# Fitting a minibinder to the helices of a YwqH-like protein

The surface covered by this binder was a long stretch of helices on a YwqH-like family protein from an unclassified Peribacillus. Leucines, valines, alanines and aromatic rings made much of it hydrophobic, with charged and polar side chains scattered among them. The binder was a 74-residue miniprotein with three helices.

Target sequence: MSYLTDLQSELTLKKQQVEKLKTCKHELDSLQGEFLQNERVVTKPALSSQTWHGTLATDFTEVREDLELAYKDLSQSQLNAAITAIENKIMSLQSEITSLETRITAEIERLAREEEEKRRQEKLRKD

Starting binder: DEIKEVLEKVLSMSPEDQKEFAKQFKKVSDIAISAYLDFIDDIGDDDDDDSVDFAEYFSLLIIKALKNLVKEKQ

Structure prediction before any mutation:
């Protein structure tokens, strides 16, 4: 009973962790969507670049490239890494859940066999 | 849209201030994502309940940090 109760508690905890991670993934997907939706604000060719010439136009181009790189790094590379990490953790936890369910089933069957053997021995002792 | 408002304010800044914003933005995002990945790796250990709580608020923390970077330039 103590071992079975421990397994069942661990199963409940890991199922709760999976559900919370699914919520986190949804929130990161939404955040990433917001960044992607606004990407053109950063990458839009500046109409002022056609009215800016020489050194000043070059300065704006370099600043826009720096801003664009930082923005795309977060919105694409870094958020993809975070979403992938969540997906991998969910898969790992689901594998542990499957193992726990197997172990819980085996422990329930073991306890059932012990109870049947106990009844058989008691019946034999009473003649 | 809060991200659009931040970006439009950034683009209205001087080129020098925009360059500093881009630098700080990259620094903040690198730190936040690295911390997030560490918290995700810790989930499943005995002391990991705080890691899941942090992950739930990450989106709000990123947007709030971006707003603060713009306000520091004003």
């Amino acid at each position: 009973m103590s071992y079975l109760t421990d397994l069942q508690s661990e199963l409940t905890l890991k199922k709760q962790q999976v559900e919370k991670l699914k919520t986190c993934k949804h929130e990161l997907d939404s955040l990433q969507g917001e960044f992607l939706q606004n990407e053109r604000v950063v990458t839009k060719p500046a109409l002022s670049s056609q009215t800016w010439h020489g050194t000043l136009a070059t300065d704006f181009t370099e600043v826009r490239e720096d801003l664009e790189l930082a923005y795309k790094d977060l919105s694409q590379s870094q958020l993809n890494a975070a979403i992938t990490a969540i997906e991998n953790k969910i898969m790992s936890l689901q594998s542990e859940i499957t193992s726990l369910e197997t172990r819980i089933t085996a422990e329930i069957e073991r306890l059932a066999r012990e109870e049947e053997e106990k009844r058989r021995q008691e019946k034999l002792r009473k003649d | 849209d809060e991200i659009k408002e931040v970006l439009e304010k950034v683009l209205s800044m001087s080129p020098e201030d925009q360059k500093e914003f881009a630098k700080q933005f990259k620094k903040v995002s690198d730190i936040a994502i690295s911390a997030y990945l560490d918290f995700i790796d810790d989930i499943g250990d005995d002391d990991d309940d705080d890691s899941v709580d942090f992950a739930e608020y990450f989106s709000l923390l990123i947007i709030k940090a971006l707003k603060n970077l713009v306000k520091e330039k004003q």

Every structure and outcome here came from prediction, and nothing was measured. Each design was made from the parent, the best design up to that point, and its replacements were carried forward only where stated.

## Where the second and third helices meet the target

The first design put threonine in place of Ser29 and serine in place of both Asp30 and Glu56. Against the parent, predicted binding was equivalent. Thr29 still rested on the target's Leu74, but positions 29 and 30 both lost hydrogen bonds to target Gln78. Removing Asp30 also ended a like-charge encounter with target Asp73, so gains and losses may have cancelled.

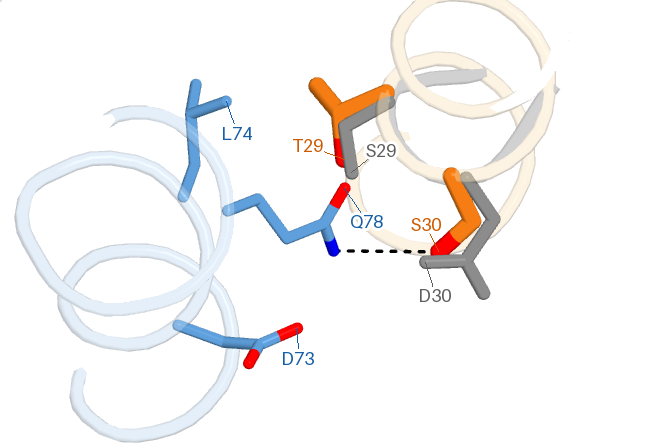
Thr29 and Ser30 near target Asp73, Leu74 and Gln78, with old side chains in gray, new ones in orange and target residues in blue. Throughout, dashed lines are the polar contacts of just the one model drawn; the description keeps to bonds found in a majority of the models.

With glycine in place of Ala55, the modelled interaction was reinforced, and this design became the parent. The alanine, in the third helix, had pressed on target Cys24, which glycine only grazed. Elsewhere, the binder's Leu37 gained contact with target Ala82. Glycine usually costs helix stability, but here losing a methyl group may have let the binder settle more comfortably.

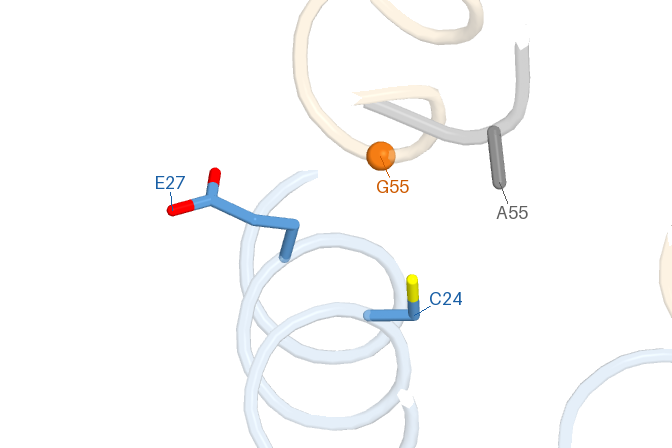
Glycine in place of Ala55 near target Cys24 and Glu27, with the old binder laid onto the new pose.

The binder bearing phenylalanine in place of Tyr36, isoleucine in place of Leu37 and valine in place of Asp48 was predicted to outperform the parent, and succeeded it. Phe36 kept the tyrosine's contacts with target Leu28, Ala82 and Ile86 and added Cys24. Ile37 spread from target Ala82 to Ala81 and Ala85, while loop position 48 had no lasting contact either way. A ring without a hydroxyl plausibly suited this oily patch, though no single replacement could take the credit.

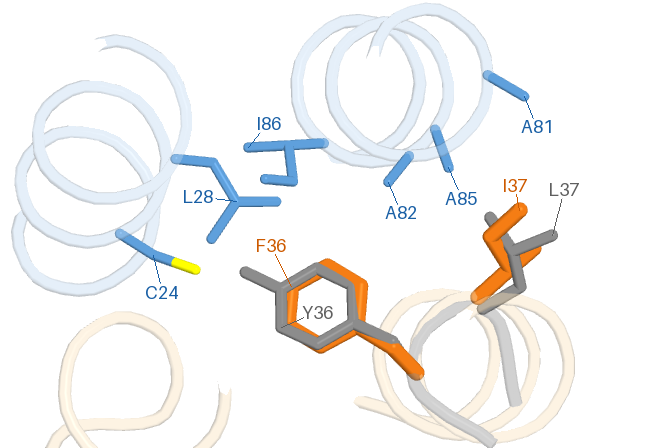
Phe36 and Ile37 with target Cys24, Leu28, Ala81, Ala82, Ala85 and Ile86.

A variant with tyrosine in place of both Phe36 and Ile63, plus phenylalanine in place of Ile43, looked like a worse binder in the predictions. Tyr36 lost target Cys24, and Phe43 kept its backbone hydrogen bond to target Lys89 but stopped packing against it. Tyr63 gained a hydrogen bond to target Glu34. The result fitted a preference for phenylalanine at 36 without isolating it.

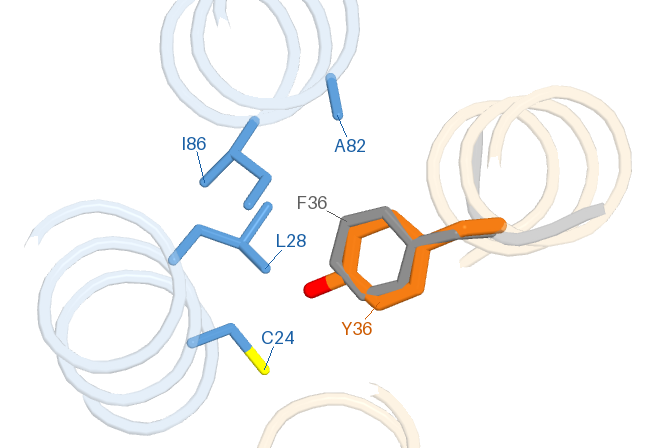
Tyrosine in place of Phe36 beside target Cys24, Leu28, Ala82 and Ile86.

## The loop and the second helix

Glutamate in place of Asp45 came out level with the parent in predicted binding. Neither acid held a steady contact with the target from this loop position, so the extra length presumably had little to act on.

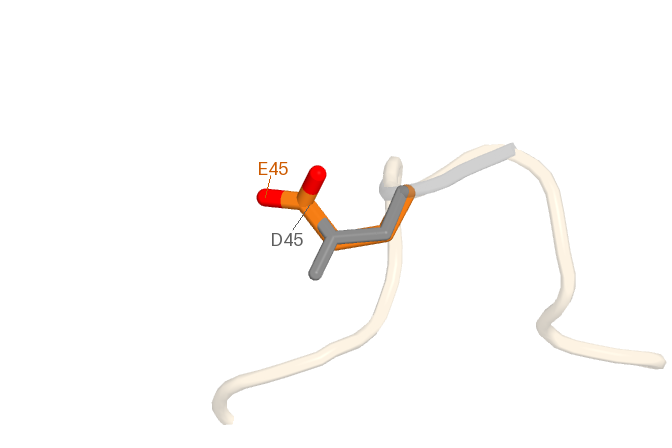
Glutamate in place of Asp45, with no target residue close enough to draw.

Leucine in place of Val10, arginine in place of Ala22 and threonine in place of Ile33 together severely undermined the modelled interaction. Leu10 still met target Leu67, and Arg22 lay against target Asp66 and Leu67 without forming a salt bridge. Thr33 hydrogen-bonded to target Gln78 but gave up the isoleucine's packing on Leu74 and Leu79. Crowding at 22 and lost hydrophobic contact at 33 were both plausible causes.

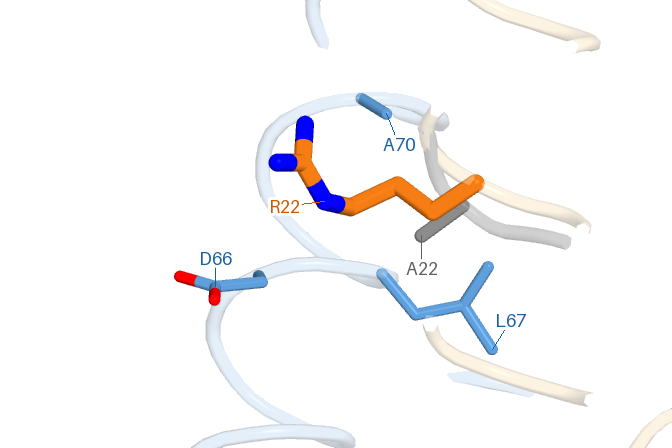
Arginine in place of Ala22 near target Asp66, Leu67 and Ala70.

The design carrying aspartate in place of Val52 was predicted to perform like the parent. In this parent the loop valine had no persistent target contact, and the aspartate found none, which probably explained the tolerance for a new charge.

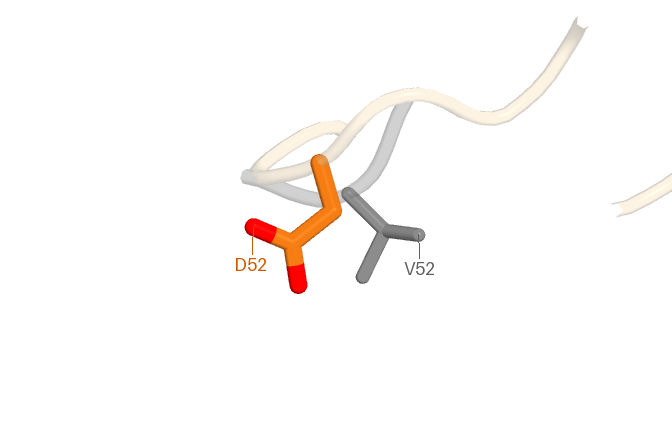
Aspartate in place of Val52, with no target residue near enough to show.

With glycine in place of Asp53, the modelled binder looked neither better nor worse. The replacement removed a negative charge from beside target Glu27. Perhaps that repulsion was weak, as it often is on a flexible loop.

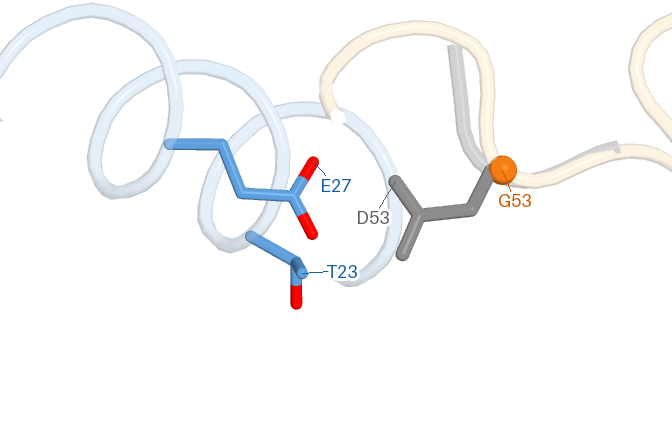
Glycine in place of Asp53 near target Thr23 and Glu27.

Tryptophan in place of Ala22 gave worse predicted binding than the parent. The alanine had sat against target Asp66 and Leu67. The large ring met Leu67 and Ala70 instead, and the binder's nearby Phe25 lost target Tyr71. Together with the arginine design, this suggested that position 22 had little room to spare.

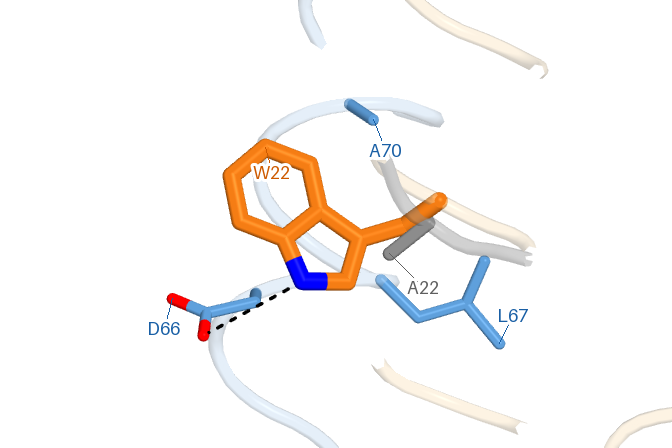
Tryptophan in place of Ala22 beside target Asp66, Leu67 and Ala70.

Leucine in place of Phe25 left the computed interaction undisturbed. The phenylalanine had reached target Ala70, Tyr71 and Leu74, whereas leucine kept only Ala70. The contacts did not readily explain why this cost so little.

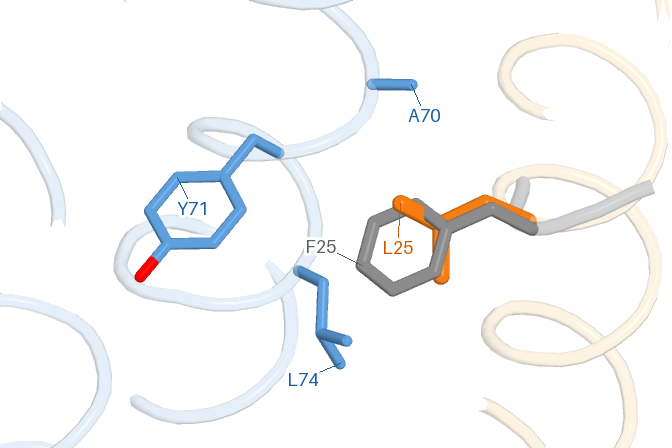
Leucine in place of Phe25 with target Ala70, Tyr71 and Leu74.

The binder with asparagine in place of Ser34 matched the parent in the predictions. Although in the second helix, neither polar side chain engaged the target consistently.

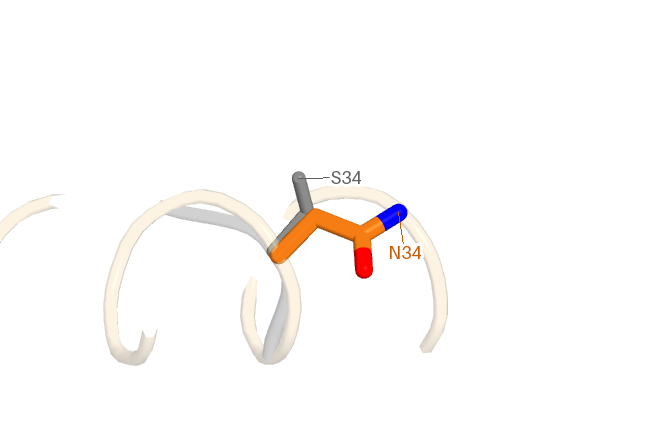
Asparagine in place of Ser34, with no target residue within drawing range.

## Across the three helices

The variant with phenylalanine in place of Lys4 looked no stronger or weaker when modelled. In the first helix, lysine had only brushed target Asn38 and Val41, while the ring packed against Val41. That valine already met the binder's Leu7 and Leu11, perhaps leaving little to gain.

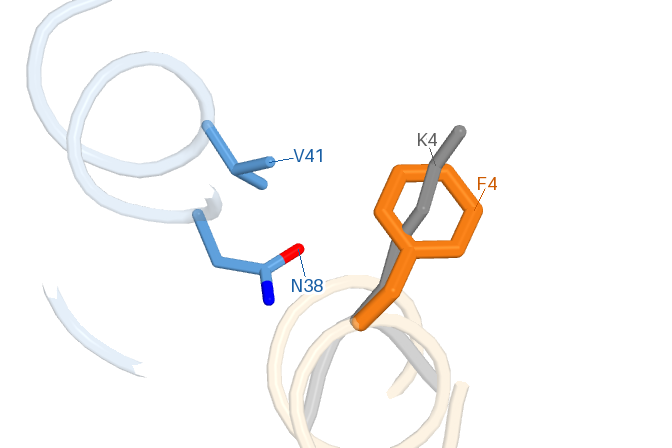
Phenylalanine in place of Lys4 near target Asn38 and Val41.

Leucine in place of both Pro15 and Phe25, with lysine in place of Ser59, gave predicted binding equivalent to the parent's. Leu15 kept target Phe60 and added Val63, while Leu25 again kept only Ala70. Lys59 stayed on target Leu31 and formed a hydrogen bond to Ser30 and a salt bridge to Glu34. Such pairings must compete with water, which may have limited their value.

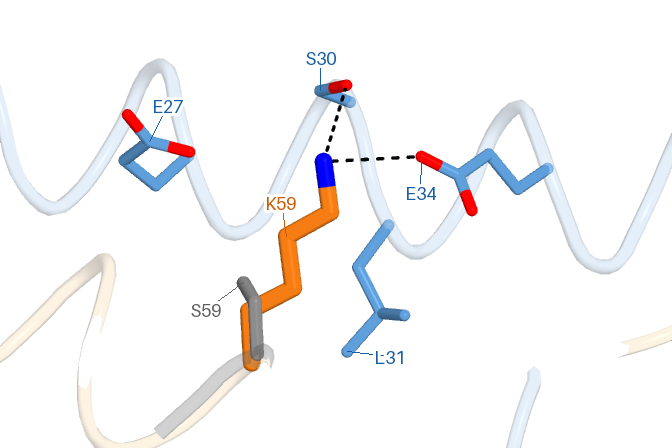
Lysine in place of Ser59 among target Glu27, Ser30, Leu31 and Glu34.

With tryptophan in place of Gly55, the modelled interaction was undermined. The ring pressed on target Cys24 and Glu27, which glycine had only skimmed, and the binder's Glu56 lost its backbone hydrogen bond to Glu27. Since glycine had also beaten alanine, a side chain here seemed to obstruct close approach.

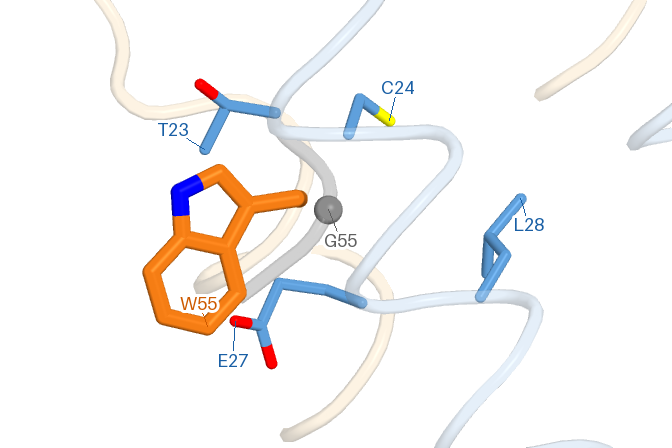
Tryptophan in place of Gly55 beside target Thr23, Cys24, Glu27 and Leu28.

The binder bearing arginine in place of Lys26 was expected to perform much like the parent. Both positive side chains formed a salt bridge with target Asp73, so the swap preserved the chemistry of this second-helix site.

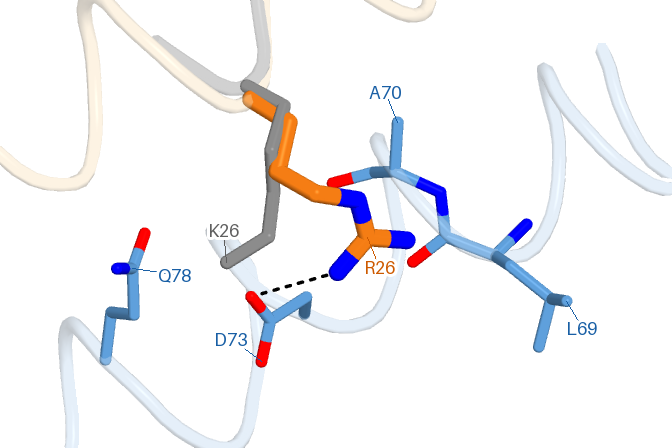
Arginine in place of Lys26 near target Leu69, Ala70, Asp73 and Gln78.

A design with alanine in place of Val10, glutamine in place of Glu56 and glutamate in place of Leu66 looked on a par with the parent in predicted binding. Ala10 lost target Leu67, though the binder's Leu11 picked it up. Gln56 kept the backbone hydrogen bond to target Glu27 without the repulsion, and Glu66 still lay on target Phe35. Opposing effects could have been hidden in the combination.

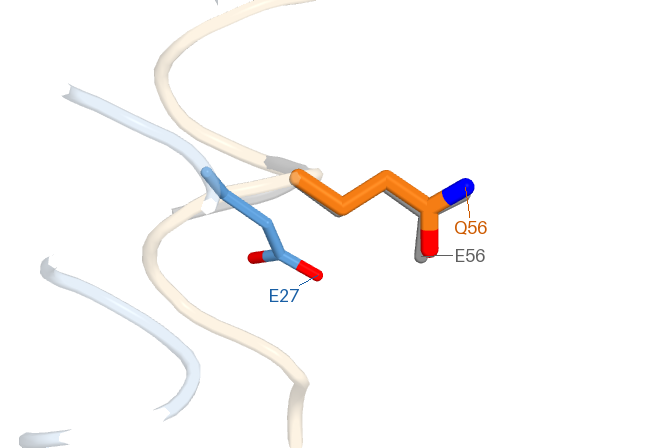
Glutamine in place of Glu56 beside target Glu27.

Histidine in place of Leu11, glutamate in place of Asp41 and phenylalanine in place of Leu66 also left predicted binding about even. His11 traded target Val41 and Arg64 for Val42, and Phe66 made only glancing contact with target Phe35 and Tyr71. Glu41 kept the hydrogen bond to target Lys89, as suited a bond made through the backbone.

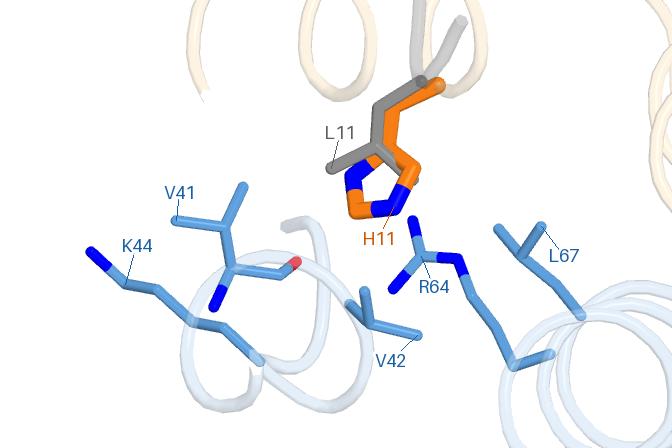
Histidine in place of Leu11 near target Val41, Val42, Lys44, Arg64 and Leu67.

## What this surface asks of a binder

The best design carried Phe36, Ile37, Val48 and Gly55. It was predicted to bind far better than the starting binder, with a confidently modelled interface.

Final binder: DEIKEVLEKVLSMSPEDQKEFAKQFKKVSDIAISAFIDFIDDIGDDDVDDSVDFGEYFSLLIIKALKNLVKEKQ

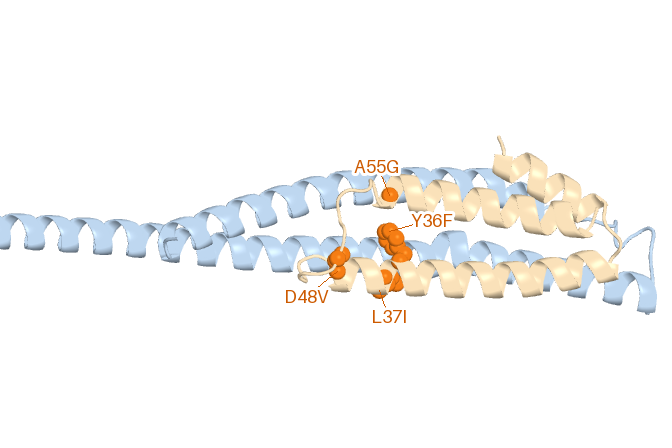
The final complex, with the target in pale blue, the binder in pale orange and side chains that differ from the start as orange spheres.

The predictions favored hydrophobic side chains along the binder's second helix: Ile33 on target Leu74 and Leu79, Phe36 among Cys24, Leu28, Ala82 and Ile86, and Ile37 over Ala81, Ala82 and Ala85. Those positions changed only in combinations, so their separate shares remained uncertain. The binder's Ile3, Leu7, Phe21, Ile40 and Phe58 extended the hydrophobic contact but were never varied. Position 25 accepted phenylalanine or leucine, and either lysine or arginine at 26 paired with target Asp73.

The clearest predicted preferences were for small residues: glycine at 55, facing target Cys24 and Glu27, and alanine at 22, facing target Asp66 and Leu67. The models argued against bulk at either site and, less firmly, against a polar residue at 33. The replacements tried at binder positions 4, 34, 45, 52 and 53 made little computed difference.